The target is the pre-rRNA-processing protein TSR2 homolog from Rhabditina.

Target sequence: MAEEASKEWKEIVDRVICAWSGYQLGIDFSSGGPDTLAKDEWFKEVVAEYILTTRGLKADDLEEWLNNVLYTEFNLILEDESVYPTSAFLLEALGYFKHNDRVRLDQMLNSLPSSETVREVNRKSRPECSDEEEDMEMDDISENSENEPADVSELPCHDS

Starting nanobody, numbered sequentially along the chain: EVQLVESGGGLVQPGRSLTLSCAASGFNVSIYPMGWYRQAPGKQRELVALIFLRSIDYADSVKGRFTISRDNAKNSIYLQMNSLRPEDTALYYCAKIKSYKGAWSSDNYAYWGQGTQVTVSS

Structure prediction before any mutation:
């Protein structure tokens, strides 16, 4: 019973992390070094366990903890201000999960961007990506079209 | 409530070894940044060793001589101090640390224990 609930909670956490564009961008750049993909799988496990087993956990506490993990394991500091909203999202999802509120939990998960959307957002953020994705001209124009991002073999996210 | 209780300090001769212990309550040491700090008379408190998940770091002055470790079952961390020198004489504090990157900065906030005295002298 506890093992089955832990597996289900892990799947929820996996879904949220796969929708976390700033983190996924770091994975795409192998910010954790040669073992980045193995660290990604471990990260999903440790986040799920930390949240499930830490009583009284608040969003600020989870944010600090996530920043520590990202820094120490991935040499990653997210400057997109996404760590706190992700923390708050996970804790709200935990609340619905623990109270067996499947309707609200499913609504939250369905609100998350797809893996395709996350990859598209991250493709626009890469300085070496070329083409019309830069039409709005937020930054310097990039003419580099090498390595069109069509490779999903680096999927840190599950195919579900 | 967070509590940190250090023990294991004492008077030892140079070249000898000593193991410090820190029993923690109110949080899980296995998944939270922990460290050992020391403060010698007339000096600033300085970070000696740091542990978080699979990451361990040491101050240059103790690398190769000191080893930090963790026992998850006892919710405790340890500092094995080998080849002790007179300059290692200090009050040693266990700490729960907010920021791993910032632990080397004097501005990093940590929750402290009471400390345990280590004195290395002939």
């Amino acid at each position: 019973m506890a093992e089955e609930a832990s597996k289900e909670w892990k799947e929820i956490v996996d879904r949220v992390i796969c929708a976390w564009s700033g983190y996924q961008l770091g994975i795409d750049f192998s910010s954790g070094g040669p073992d980045t993909l193995a660290k990604d799988e471990w990260f999903k496990e440790v986040v799920a366990e930390y949240i499930l087993t830490t009583r009284g956990l608040k969003a600020d506490d989870l944010e600090e903890w996530l920043n520590n993990v990202l820094y120490t394991e991935f040499n990653l500091i997210l400057e997109d201000e996404s760590v706190y909203p992700t923390s708050a999202f996970l804790l709200e999802a935990l609340g619905y999960f623990k109270h067996n509120d499947r309707v609200r939990l499913d609504q939250m998960l369905n609100s998350l961007p797809s893996s395709e959307t996350v990859r598209e957002v991250n493709r626009k953020s890469r300085p070496e990506c070329s083409d019309e994705e830069e039409d709005m001209e937020m930054d310097d124009i990039s003419e580099n079209s090498e390595n069109e991002p069509a490779d999903v073999s680096e999927l840190p996210c599950h195919d579900s | 409530e967070v509590q940190l209780v250090e023990s294991g300090g004492g008077l030892v001769q140079p070249g000898r070894s000593l193991t410090l212990s820190c029993a923690a309550s109110g949080f899980n040491v296995s998944i939270y940044p922990m460290g050992w700090y020391r403060q010698a008379p007339g000096k600033q408190r300085e970070l000696v060793a740091l542990i978080f998940l699979r990451s361990i770091d040491y101050a240059d002055s103790v690398k190769g001589r000191f080893t930090i470790s963790r026992d998850n079952a006892k919710n405790s961390i340890y500092l094995q101090m080998n080849s002790l020198r007179p300059e290692d004489t200090a009050l040693y504090y266990c700490a729960k640390i907010k920021s791993y990157k910032g632990a080397w900065s004097s501005d990093n906030y940590a929750y402290w224990g009471q400390g345990t005295q280590v004195t290395v002298s002939s």

All structures and outcomes here are computed rather than measured, and real binding may differ.

What does F52V+S55R do in the nanobody's CDR2?

Prediction: The pair is predicted to destabilize the complex. In the starting design, F52 rests against target W65, N68, V69 and T72, while S55 grazes target T72 and E73. The variant has no reliable pose. Valine may be too small to cover that patch, though either mutation could be responsible.

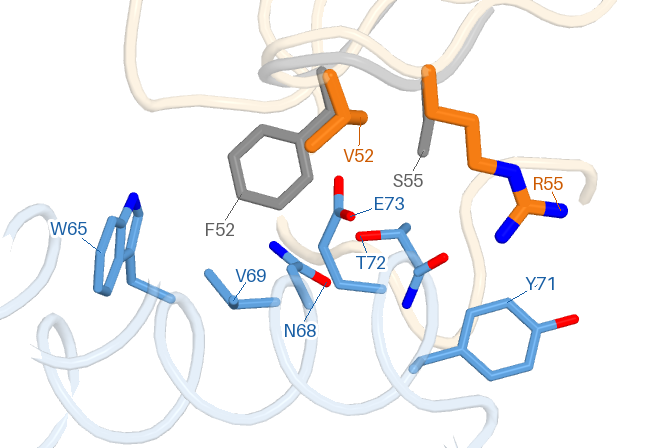
F52V+S55R overlaid on the earlier pose, with old side chains gray, new ones orange and target residues, including W65, N68, V69 and T72, blue. These views use one predicted model apiece and draw its polar contacts as dashes; only those that persist from model to model count as bonds in the text.

How does K101R in CDR3 fare?

Prediction: It is predicted to be helpful, and this design becomes the current lead. Lysine and arginine both lie against target Y71 and I77. The partners are unchanged, but arginine's broad, flat guanidinium group may suit the tyrosine ring better.

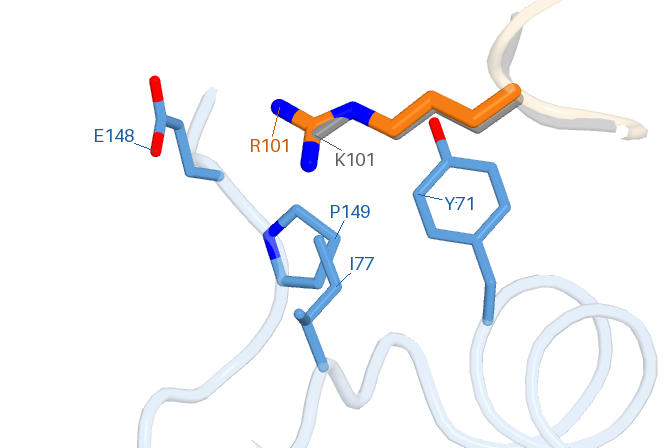
K101R beside target Y71 and I77.

What happens with F52S+Y100R?

Prediction: This is predicted to be very damaging. In the current lead, Y100 contacts target N68, Y71 and T72 and has a backbone hydrogen bond with N68, next to the patch that binder F52 covers. With both rings gone, the nanobody cannot be placed with confidence, plausibly because so much packing surface is lost.

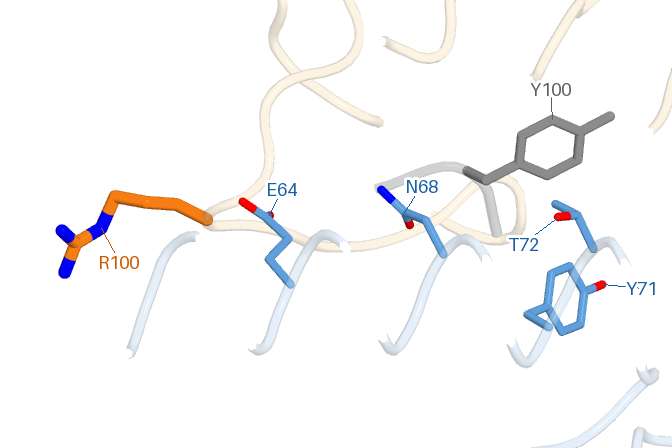
Y100R overlaid on the earlier pose, near target N68, Y71 and T72.

What about S55H on its own?

Prediction: The mutation is predicted to be harmful. Binder S55 hydrogen-bonds to the backbone of target T72. Histidine still touches T72 but loses the bond, while binder L53 gains contact with target V69. A small hydroxyl may fit this spot more easily than a ring.

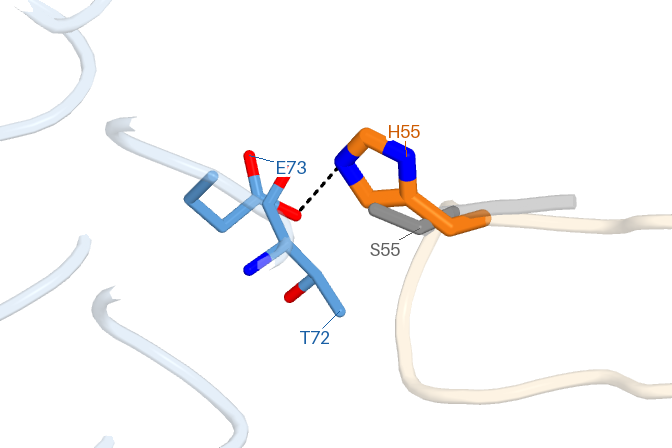
S55H beside target T72 and E73.

Where does Y32N+R101K leave the design?

Prediction: The pair is predicted to be tolerated, with no clear gain, so the current lead stays. In CDR1, Y32 only brushes target Y50 and T54, and asparagine is similarly peripheral near Y50 and W65. Lysine at 101 keeps target Y71 and I77, and binder L53 picks up V69. The contacts do not explain why undoing K101R costs nothing overall.

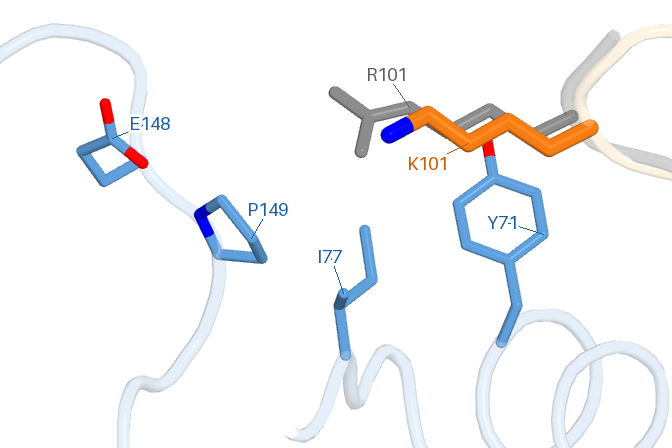
R101K beside target Y71 and I77.

How does the complex respond to R54N+S99G?

Prediction: These mutations are predicted to destabilize it severely. Binder R54 leans on target W42 and forms a salt bridge with E73, whereas S99 in CDR3 skims target E64 and N68. No dependable pose emerges. Asparagine lacks arginine's reach and charge, and glycine may loosen the loop, but their effects cannot be separated.

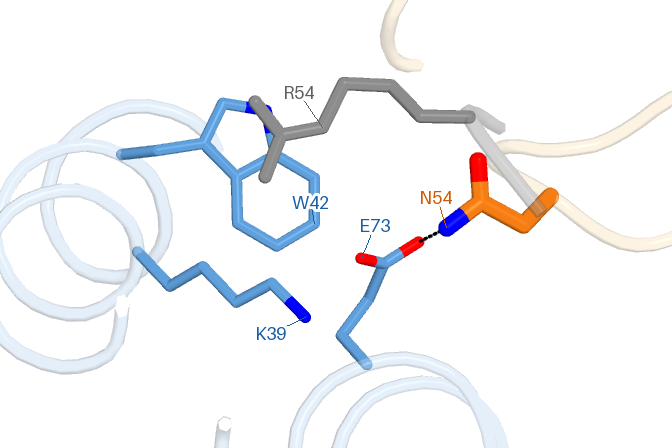
R54N with target K39, W42 and E73.

What comes of S99Y+R101V in CDR3?

Prediction: The combination is predicted to be very harmful, and its placement on the target is uncertain. Tyrosine adds bulk where serine sits close to target E64 and N68, while valine shortens the side chain that reaches target Y71 and I77. Crowding, lost packing or both could be at work.

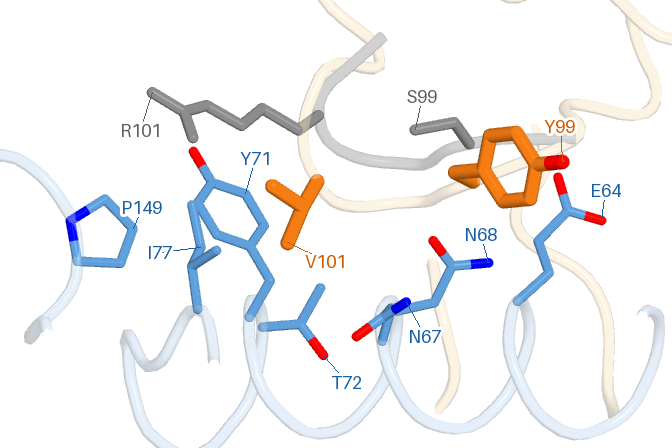
S99Y+R101V overlaid on the earlier pose, near target E64, N68, Y71 and I77.

What does F52H do alone?

Prediction: This single mutation is predicted to be highly damaging. Phenylalanine covers target W65, N68, V69 and T72, and with histidine there is no convincing pose. The tryptophan and valine make this patch partly hydrophobic, so a smaller, polar ring is probably a poor substitute.

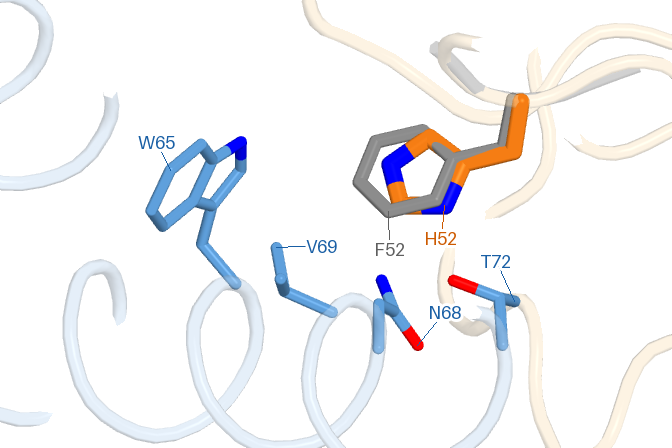
F52H overlaid on the earlier pose, against target W65, N68, V69 and T72.

How does R54T+K98R compare with the current lead?

Prediction: It is predicted to stabilize the complex, and both mutations join K101R in the current lead. Threonine gives up arginine's contact with target W42 and replaces the E73 salt bridge with hydrogen bonding. At binder position 98, arginine keeps lysine's packing against target E64 and backbone hydrogen bond with N68. It also adds a salt bridge to target D61 and a hydrogen bond to the backbone of D60.

Nearby, binder L53 gains target V69 and E73, while binder F52 loses W65. Arginine seems well suited to the target's acidic stretch, but neither mutation can take the credit alone.

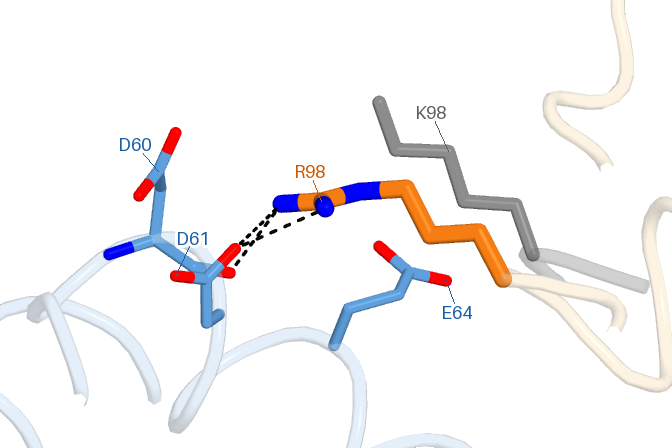
K98R with target D60, D61 and E64.

What follows from P33L+R98A?

Prediction: The pair is predicted to be very damaging. Alanine cannot reproduce R98's side-chain interactions with target D60, D61 and E64. Leucine replaces a rigid CDR1 proline that sits against target N68 and could reshape that loop. Without a trustworthy pose, both explanations stay open.

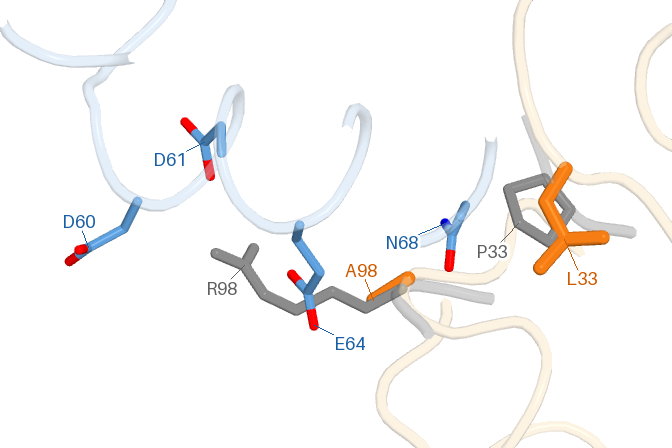
P33L+R98A with target D60, D61, E64 and N68.

What is the effect of Y32W+F52L?

Prediction: Together they are predicted to strongly destabilize the complex, leaving the pose unresolved. In the current lead, Y32 hydrogen-bonds to target Y50 and nestles against Y50 and W65. Tryptophan is larger and lacks the hydroxyl. Leucine at 52 keeps a hydrophobic group for target N68, V69 and T72, but may miss the flat shape of phenylalanine.

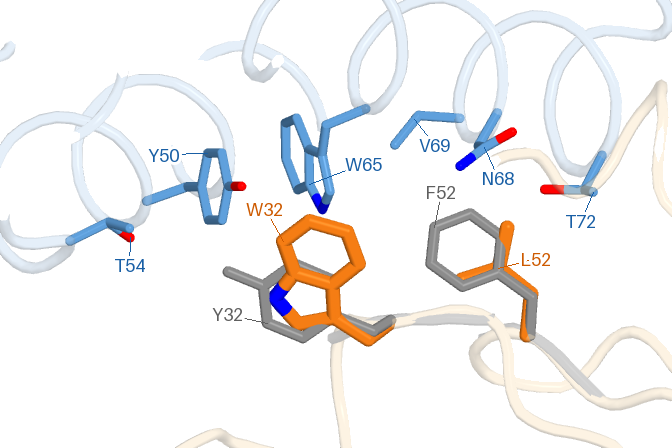
Y32W+F52L overlaid on the earlier pose, near target Y50, W65, N68 and V69.

And S55Q+S99Y?

Prediction: This trial is predicted to be very harmful. Both binder serines now make hydrogen bonds, S55 to the backbone of target T72 and S99 to target E64. The variant has no reliable placement, perhaps because larger side chains cannot fit these close polar contacts.

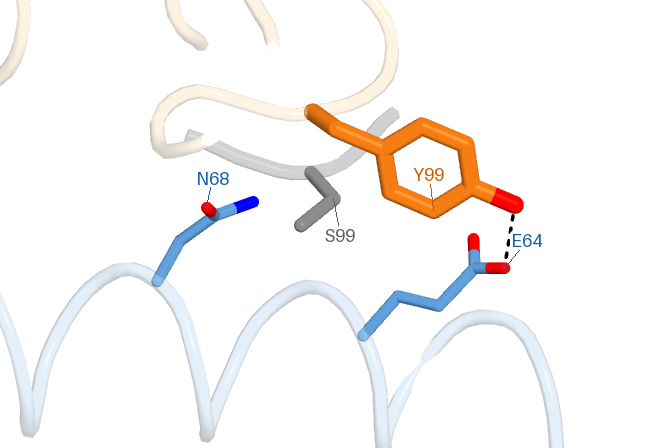
S99Y beside target E64 and N68.

How does the design take R98Y+Y100H?

Prediction: The mutations are predicted to be severely damaging, and the new contacts are uncertain. Tyrosine at 98 removes the positive charge facing target D61 and E64. Histidine at 100 offers a smaller ring to target N68, Y71 and T72. Either could undermine the CDR3 side of the interface.

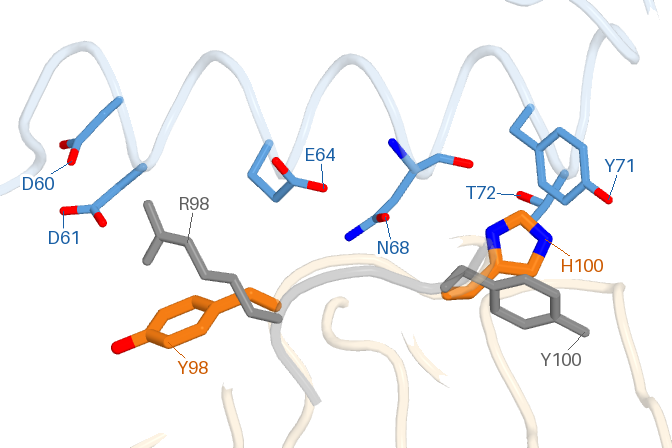
R98Y+Y100H overlaid on the earlier pose, near target D61, E64, N68 and Y71.

What changes with I31Y+L53R?

Prediction: The pair is predicted to be harmless but no better, and is not carried forward. Tyrosine at 31 in CDR1 preserves isoleucine's contact with target Y50 and backbone hydrogen bond with W65. Arginine at 53 keeps target W42, drops V69 and forms a salt bridge with E73. Meanwhile, binder T54 and S55 lose their hydrogen bonds to target E73 and T72, so gains and losses may cancel.

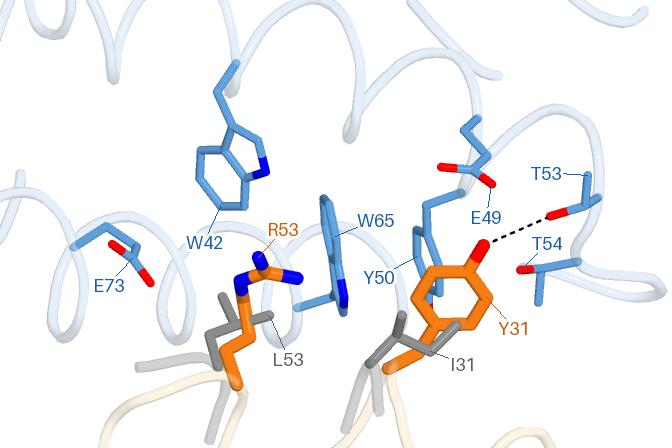
I31Y+L53R with target W42, Y50, W65 and E73.

What does S99N do by itself?

Prediction: It is predicted to destabilize the complex. Serine's hydrogen bond to target E64 disappears, and asparagine makes only glancing contact with E64 and N68. Both side chains are polar, so serine's short reach and hydroxyl geometry probably matter more than polarity alone.

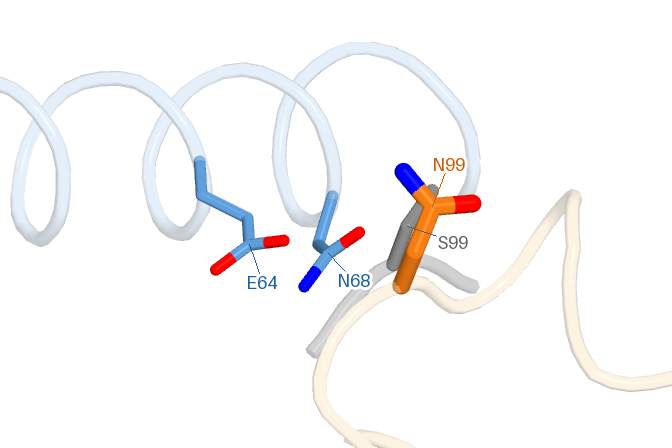
S99N beside target E64 and N68.

How does Y32F+S99H turn out?

Prediction: It is predicted to be highly harmful, with no well-defined pose. Each mutation removes a binder hydroxyl at a position that hydrogen-bonds to the target, Y32 to Y50 and S99 to E64. The cost of S99N makes position 99 a suspect, but the share due to Y32F is unknown.

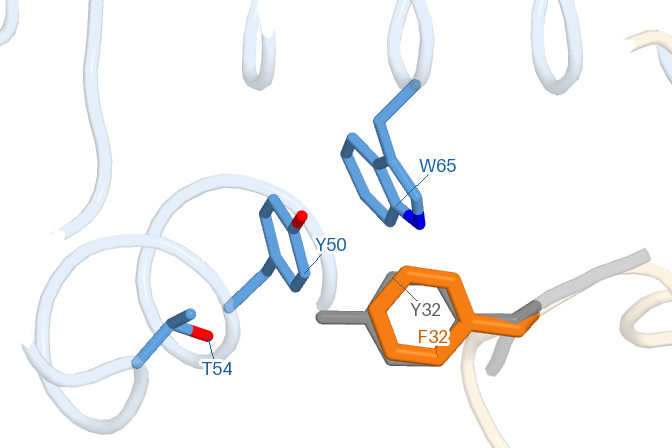
Y32F with target Y50, T54 and W65.

What happens with I31F+T54R?

Prediction: The pair is predicted to be highly advantageous and becomes the current lead. Phenylalanine at 31 retains the contact with target Y50 and the backbone hydrogen bond with W65, and extends to E49. The restored R54 exchanges threonine's hydrogen bonds for a salt bridge with target E73 and lies against W42 again.

Binder F52 regains target W65. On the other side of the ledger, binder P33 and L53 lose target N68 and E73 respectively, and binder S55 loses its hydrogen bond to T72. Broader aromatic packing and charge pairing may outweigh those losses, though the gain belongs to the two mutations jointly.

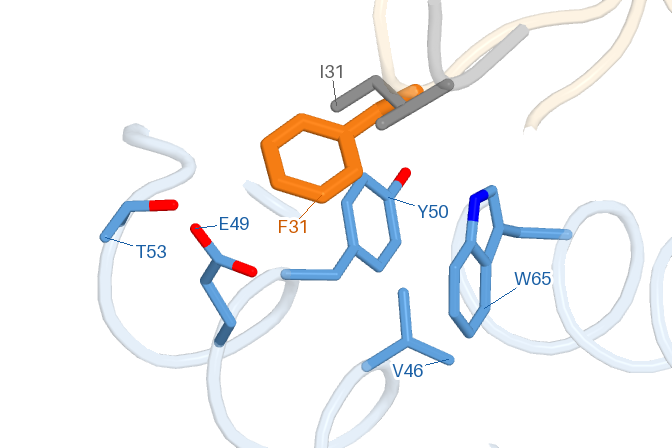
I31F with target E49, Y50 and W65.

The best design overall is I31F+K98R+K101R, with position 54 back at its original arginine. It has a confidently modelled interface and is predicted to form a far more stable complex than the starting nanobody.

Final sequence: EVQLVESGGGLVQPGRSLTLSCAASGFNVSFYPMGWYRQAPGKQRELVALIFLRSIDYADSVKGRFTISRDNAKNSIYLQMNSLRPEDTALYYCAKIRSYRGAWSSDNYAYWGQGTQVTVSS

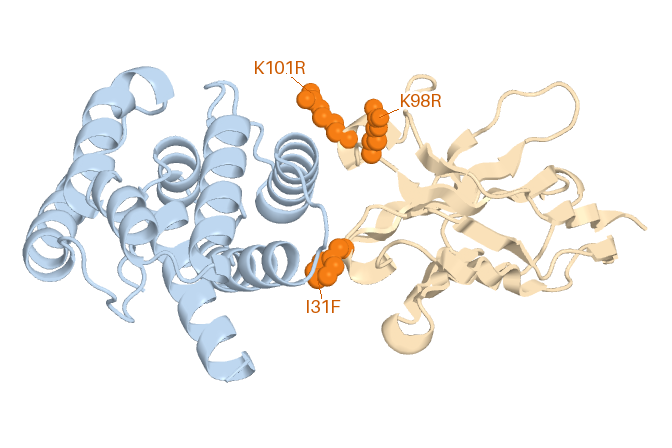
The whole final complex, with the target pale blue, the binder pale orange and the side chains of I31F+K98R+K101R as orange spheres.

For this target, the predictions favor aromatic side chains laid across its helices, with arginines close by. Binder F52, over target W65, N68, V69 and T72, is the clearest requirement. Binder Y100 continues that surface toward target Y71, while F31 and Y32 meet target Y50, although these three positions change only in paired trials.

Arginine is favored at binder position 101, against target Y71 and I77. Paired trials also support it at 54, by target W42 and E73, and at 98, although the final model clearly retains only that residue's backbone hydrogen bond with N68. Serine is the preferred residue at binder positions 55 and 99. The predictions argue against replacing either serine, putting a smaller or more polar residue at 52, and combinations that remove the positive charge at 98 or the tyrosine at 100.